The target is a response regulator from Sphingomonas, or possibly one domain of it: MRNGYGNTILVVDDEERIRSIIGEHLDECGFKTVLACNGDDALLLVKKCPEIDLIITDVKMPGILNGFDFIESALASRPTLRTIIMSGFTDEAETRRHVAQRFLIKPFTMSYLENEVYGLLEIDS

The starting binder is a nanobody of 126 residues: QVQLVESGGGLVQAGGSLRLSCAVSGRPPPPKQNGWFRQAPGKEREFVAGIYGSVGSSYVADSAKGRFTISRDNAKNSVYLQMDSLKPEDTALYYCAAINDDIISEEPNANWFDYWGQGTQVTVSS

Predicted structure:
Amino acid sequence: MRNGYGNTILVVDDEERIRSIIGEHLDECGFKTVLACNGDDALLLVKKCPEIDLIITDVKMPGILNGFDFIESALASRPTLRTIIMSGFTDEAETRRHVAQRFLIKPFTMSYLENEVYGLLEIDS
Amino acid sequence: QVQLVESGGGLVQAGGSLRLSCAVSGRPPPPKQNGWFRQAPGKEREFVAGIYGSVGSSYVADSAKGRFTISRDNAKNSVYLQMDSLKPEDTALYYCAAINDDIISEEPNANWFDYWGQGTQVTVSS
């Protein structure tokens, strides 16, 4: 039985390759996935789509909002969202890692990300 | 153990085409992500193209964009690289590579791939 049934995940990354890998993997787990390629569009989706339970976002993206800014704005409007940030190793990442509930330093495996998603949603895997 | 065997290399004139094949066999189950890398003499191995996910989404390096196409035939456990509009600078030893679990990273990197073939030589004459 797929463990992701009933949960919707927003995946935000400007790189199509990464969005596709994460989106397809999470679909195989039974999640519904919503995709965005920048923080500005992602914030609109959070406002329009109350079914979104969890956000996975990259930090570095085109547009006004980086991933930290996006998560802060999303949580301001909906504090119950579960949050994961994906980041390269930077000084900003070290000082702002608390902005999201999970902070994943690239590179990592999809199996690792999947386990973090299950942990945040309190789903037995 | 996963084994990768490349074929289809050879000598071709500039502007020509060549199709490389990579047969994937062994244990554990077939890899989730496959890629092609190349290495010219005196240069580092560089990424050429990759194919990932169950639907076979692909990514091609800028140097090959518009000229090379990667594809996969899951029934035959094979990965292909179609190379069109070949240039002398495409001359290299071409390697097939694979990983069992997708890697989330900034750029495709040879260090993330677990399995490698022996390589097939492509030589493009002017």

Residues are numbered sequentially along each chain, not by an antibody scheme. Nothing here has been measured: every structure and every effect on binding is a model's prediction.

The site has two main parts. One target helix presents the hydrophobic I18, I21 and I22 among the polar R17, S20, E24 and E28. Beside it, a target loop from K106 to T109 leads into a helix at M110 and S111.

The nanobody's CDR2 meets the first helix through Y52, S54 and Y59. Its CDR3 follows the loop, where binder D102 and I104 form backbone hydrogen bonds with target M110 and F108, respectively.

The first design combines D101Y, S105Y and E106M, and for binding the target the combination is predicted to be highly detrimental. In the starting binder, D101 hydrogen-bonds to target S111, S105 has a backbone hydrogen bond with target R17, and E106 forms a salt bridge with target K106. The variant has no reliable modelled position on the target. Losing two carboxylates with polar partners is a plausible cause, but the three swaps cannot be judged separately.

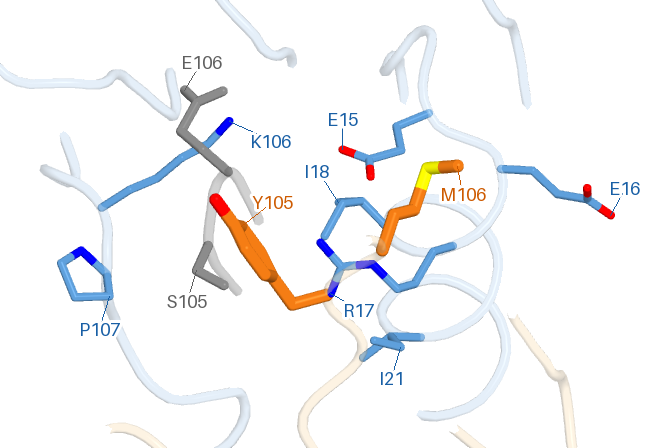
S105Y and E106M, with the variant laid onto the earlier pose, show old side chains in gray, new ones in orange, and target residues including R17, K106 and P107 in blue. Each close-up shows one of several predicted models, with close polar atoms joined by dashes; the text goes by what most predictions agree on, which may be fewer bonds.

For I104T, the computed result is weaker binding than the starting design. Binder I104 nestles among target I18, I21, I22, F108 and M110. Threonine keeps the branched shape but is smaller and carries a hydroxyl, which probably suits this oily patch poorly. That remains an inference, since the new complex cannot be modelled with confidence.

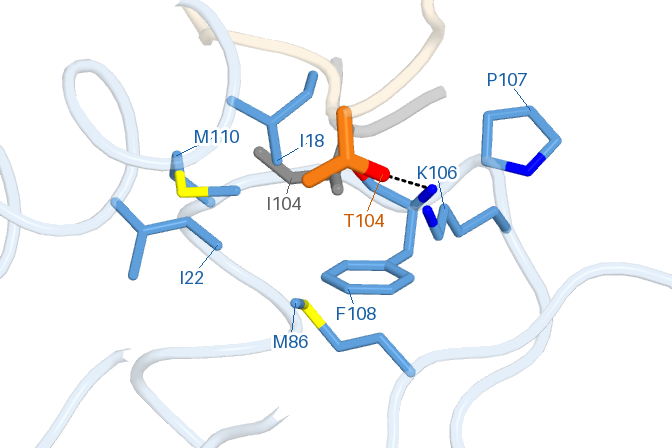
I104T is shown among target residues including I18, I22, F108 and M110.

Carrying V55I and W112Y, the modelled complex appears more stable than the starting one. In CDR2, V55 only grazes target E24, whereas the longer isoleucine rests against it. In CDR3, tyrosine lies against target P107 just as tryptophan does, preserving a common pairing of aromatic ring and proline. The added CDR2 packing may explain the gain, although either swap could contribute. Both are carried forward.

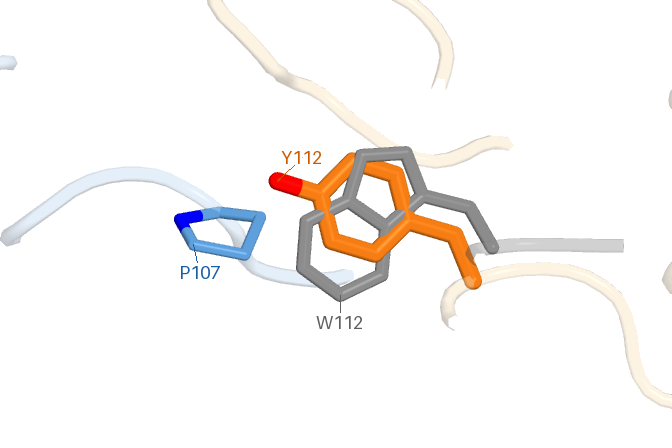
W112Y is shown beside target P107.

Consider next N34V, D102N and S105D. Together they are predicted to help binding. Position 34, in CDR1, has no lasting contact with the target before or after. N102 drops a negative charge while keeping the aspartate's packing against target I21 and M110 and its backbone pairing with M110. D105 retains the backbone hydrogen bond to target R17 and adds packing against target P107.

Elsewhere, binder Y52 picks up target S20 and binder S54 gains a backbone hydrogen bond to target E28, although binder E106 now lies near the like-charged target D58. A neutral amide may sit more comfortably than a carboxylate beside hydrophobic side chains, but no single swap can take the credit. All three join the best design so far.

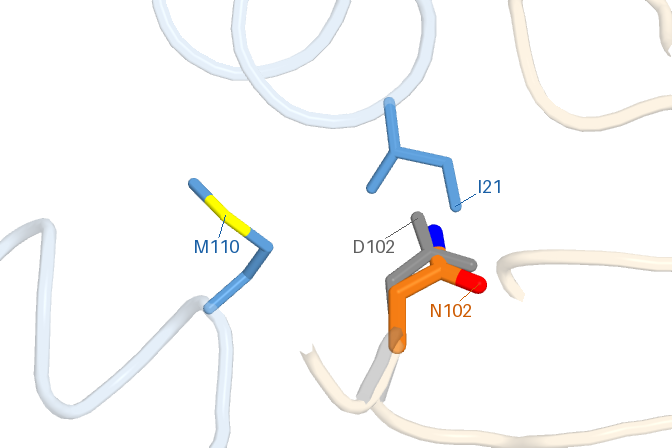
D102N is shown with target I21 and M110.

D101I, N102I and D105S together are expected to leave the nanobody binding less tightly than the best design so far. Isoleucine at 101 loses the hydrogen bonds to the side chain and backbone of target S111, and only brushes target T109. I102 keeps its contacts with target M110 but loses target I21, while serine at 105 gives up target P107. Binder I104 also loses target I22, and the recent CDR2 contacts with target S20 and E28 disappear. Here, more hydrophobic side chains come with less packing, and the swaps are dropped.

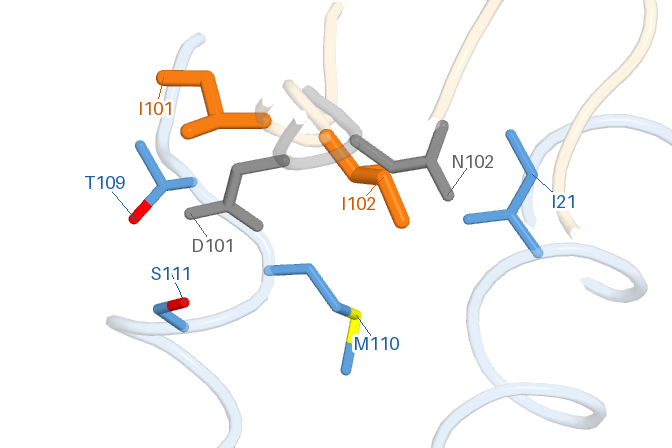
N102I and D101I are shown with target I21, T109, M110 and S111.

The prediction for S57L places it below the best design so far. This CDR2 serine touches target E24 and hydrogen-bonds to it. Leucine has no hydroxyl and lies against target S20 instead. Binder S54 also loses its backbone hydrogen bond to target E28, while binder E106 is no longer close to target D58. Leucine's new packing may not repay the lost polar contacts, though this does not show that the position needs a hydrogen bond.

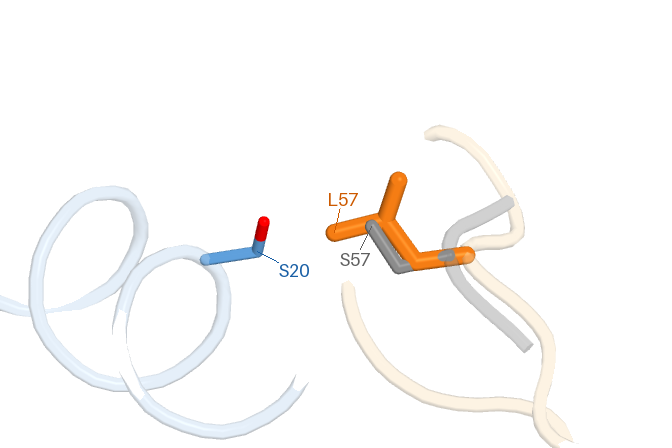
S57L is shown near target S20, with the old binder laid onto the new pose.

As far as predicted binding goes, I104Y is strongly detrimental. The isoleucine it replaces fits between the target's first helix and its F108 and M110, and the tyrosine variant yields no dependable pose. A long, rigid ring with a polar tip probably cannot occupy that space without disturbing the backbone pairing with target F108. Isoleucine stays.

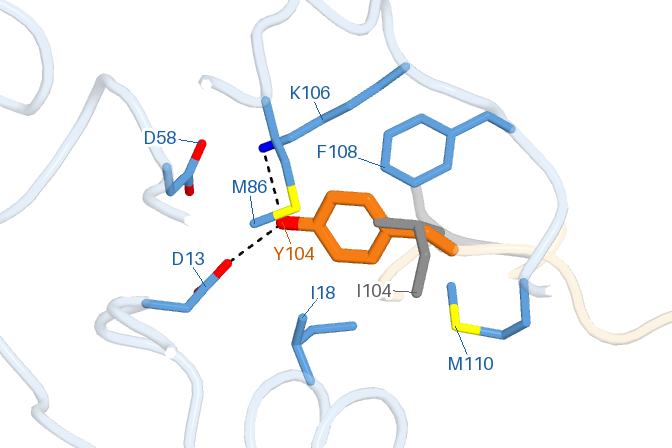
I104Y is shown among target residues including I18, M86, F108 and M110.

For I103V, the calculation gives tighter binding than the best design so far. Both isoleucine and valine at this CDR3 position only skim target P107, F108 and T109, so the contacts do not explain the gain. Valine is one carbon smaller and keeps the branch next to the backbone, a feature that generally favors an extended chain. The swap is kept.

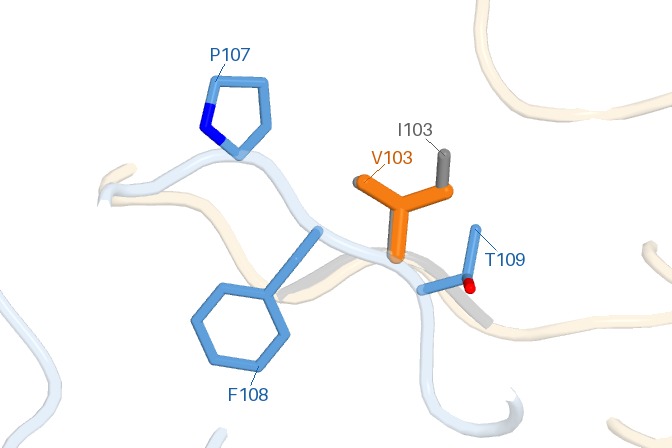
I103V is shown beside target P107, F108 and T109.

With S57M, the complex is predicted to be more stable than the best design so far. Methionine gives up the serine's hydrogen bond to target E24 and makes only glancing contact with target E16 and S20. Other contacts shift: binder Y52 gains packing against target R17, binder S54 a hydrogen bond to target E24, and binder Y112 packing against target P107. In exchange, binder I55 loses its hold on target E24, and S54 its backbone bond to target E28.

Leucine and methionine both remove the hydroxyl, so that loss cannot account for their opposite outcomes. Perhaps the flexible, unbranched methionine lets neighboring residues settle in a way that leucine does not. S57M is carried forward.

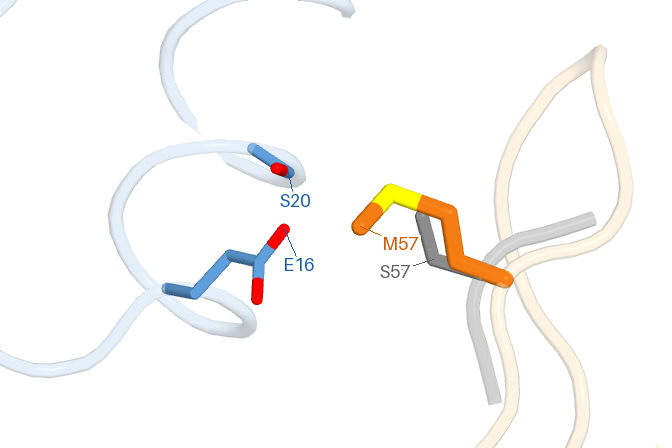
S57M is shown near target E16 and S20, with the old binder laid onto the new pose.

Now take D101L, N102S and V103N. In the model, they hurt binding badly, and no trustworthy pose emerges. In the best design so far, this CDR3 stretch hydrogen-bonds to target S111 through D101 and meets target I21 and M110 through N102. Leucine cannot make the aspartate's side-chain hydrogen bonds, serine offers less packing surface, and asparagine replaces a branched hydrocarbon with a polar group. Any of these could contribute.

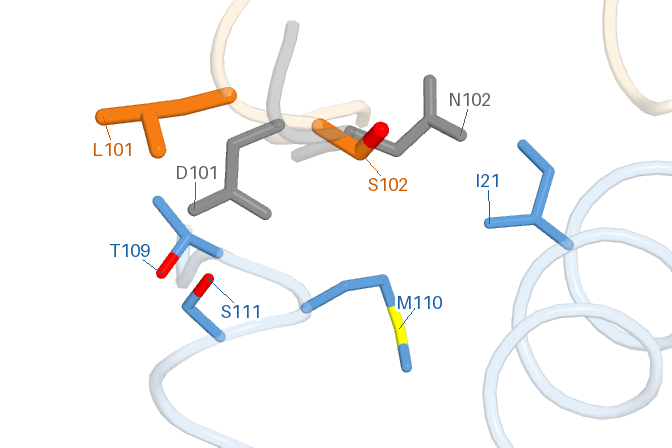
D101L and N102S are shown with target I21, T109, M110 and S111, with the variant laid onto the earlier pose.

Q33F, Y52I and Y112G are expected to leave the nanobody binding far less tightly than the best design so far. Binder Q33 hardly reaches target I21, but binder Y52 lies against target R17 and I21, and binder Y112 against target P107. The variant cannot be placed with confidence. Removing aromatic rings from both parts of the site is a likely cost, though the new phenylalanine in CDR1 may also matter.

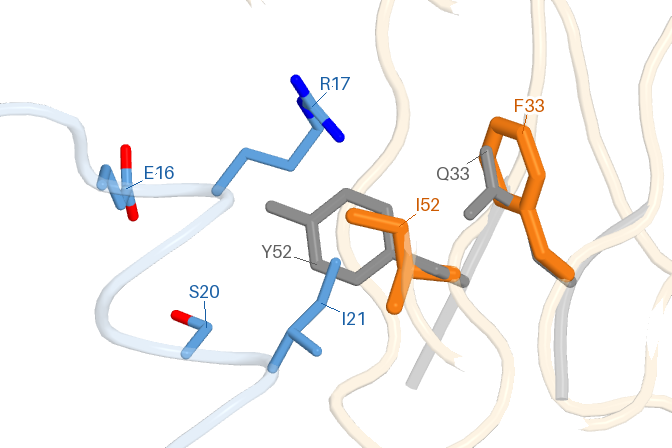
Y52I and Q33F are shown with target E16, R17, S20 and I21, with the variant laid onto the earlier pose.

Modelling I104W against the target places it far below the best design so far. Binder I104 contacts target I18, I22, F108 and M110, whereas tryptophan finds no convincing arrangement. Since tryptophan is largely hydrophobic, greasiness alone seems insufficient. Taken with threonine and tyrosine, it suggests that this patch selects for size and shape as well.

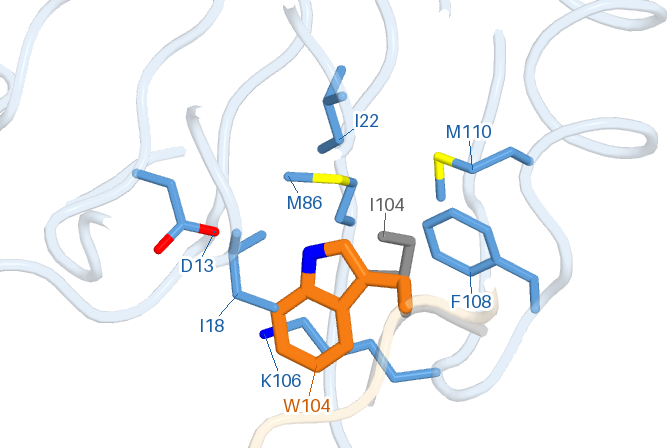
I104W is shown among target residues including I18, I22, F108 and M110.

For binding the target, the combination of K32H, N102L and I104W is predicted to be severely detrimental. It removes the CDR1 lysine that forms a salt bridge with target E28, replaces the asparagine beside target I21, and again puts tryptophan at the hydrophobic patch. The resulting pose is too uncertain to read. Because I104W is very damaging alone, this design says little about the other two swaps.

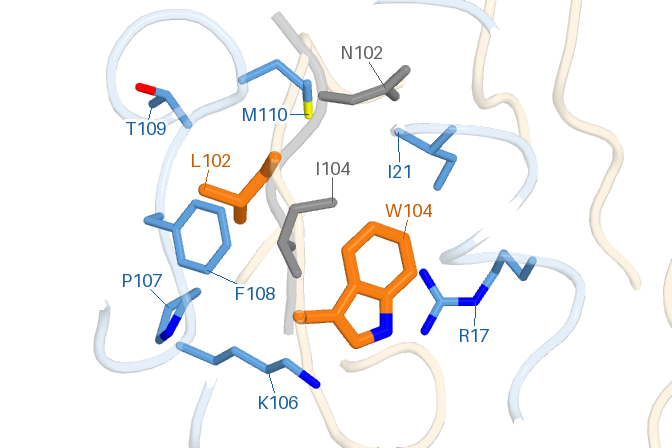
I104W and N102L are shown with target residues including I21, F108, T109 and M110.

The computed result for V103A is much weaker binding than the best design so far. Valine lightly touches target P107, F108 and T109, and alanine is similarly slight against target R17, I21, F108 and T109. Binder D105 leaves target P107 for a salt bridge and backbone hydrogen bond with target R17, and binder I104 gains target I21. These contacts do not explain so large a loss. One possibility is that a branched residue at 103, whether valine or isoleucine, helps hold CDR3 in shape.

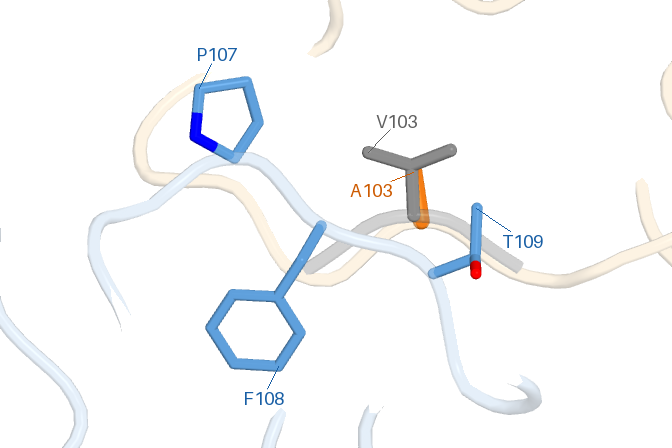
V103A is shown beside target P107, F108 and T109.

Carrying E106L, the modelled complex appears far less stable than the best design so far. The binder's glutamate forms a salt bridge with target K106, whereas leucine merely brushes target E15, R17 and K106. Made alone, this swap points fairly directly to the value of the charge pair: a hydrocarbon among charged residues probably offers little in its place. Glutamate stays.

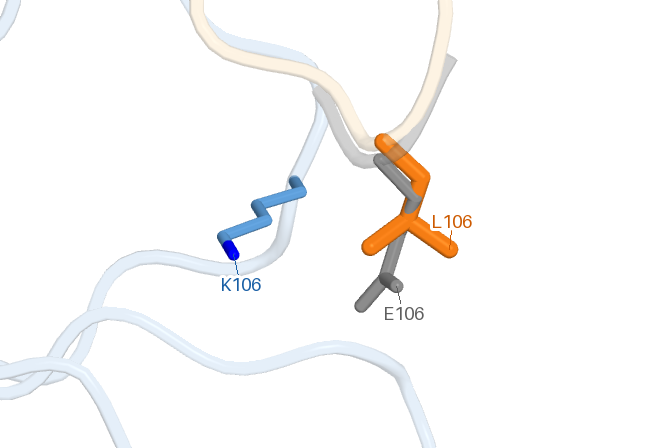
E106L is shown beside target K106.

The best design overall carries N34V, V55I, S57M, D102N, I103V, S105D and W112Y, and is predicted to bind far better than the starting nanobody.

Its sequence is: QVQLVESGGGLVQAGGSLRLSCAVSGRPPPPKQVGWFRQAPGKEREFVAGIYGSIGMSYVADSAKGRFTISRDNAKNSVYLQMDSLKPEDTALYYCAAINDNVIDEEPNANYFDYWGQGTQVTVSS

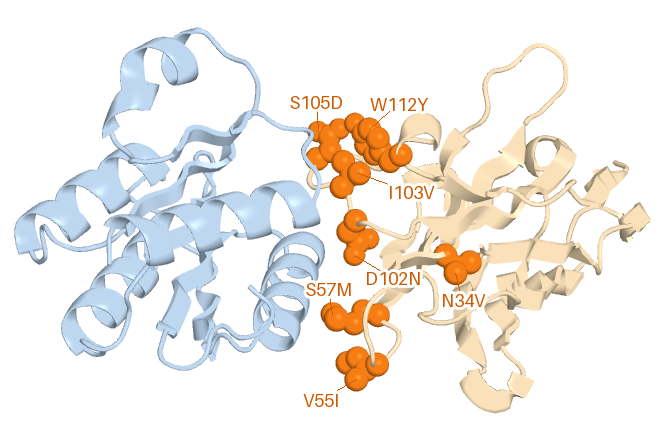
The whole final complex is shown with the target in pale blue, the binder in pale orange, and side chains that differ from the start as orange spheres.

The predictions favor a binder whose CDR3 pairs its backbone with target F108 and M110 and sets I104 among target I18, I22, F108 and M110. Around that hydrophobic center, they favor glutamate at binder 106 for target K106, and a small branched valine at binder 103. Binder D101 for target S111, N102 against target I21, and D105 and an aromatic residue at 112 against target P107 also belong to the preferred interface, although their support comes only from combined swaps.

Along the target's first helix, the favored design keeps binder Y52 and Y59 against target R17, binder S54 hydrogen-bonded to target E24, and binder K32 paired with target E28. At binder 57, methionine is preferred to serine, and serine to leucine. The predictions argue against threonine or a bulky ring at 104, against trimming 103 to alanine, and against trading the paired carboxylates of CDR3 for hydrophobic side chains.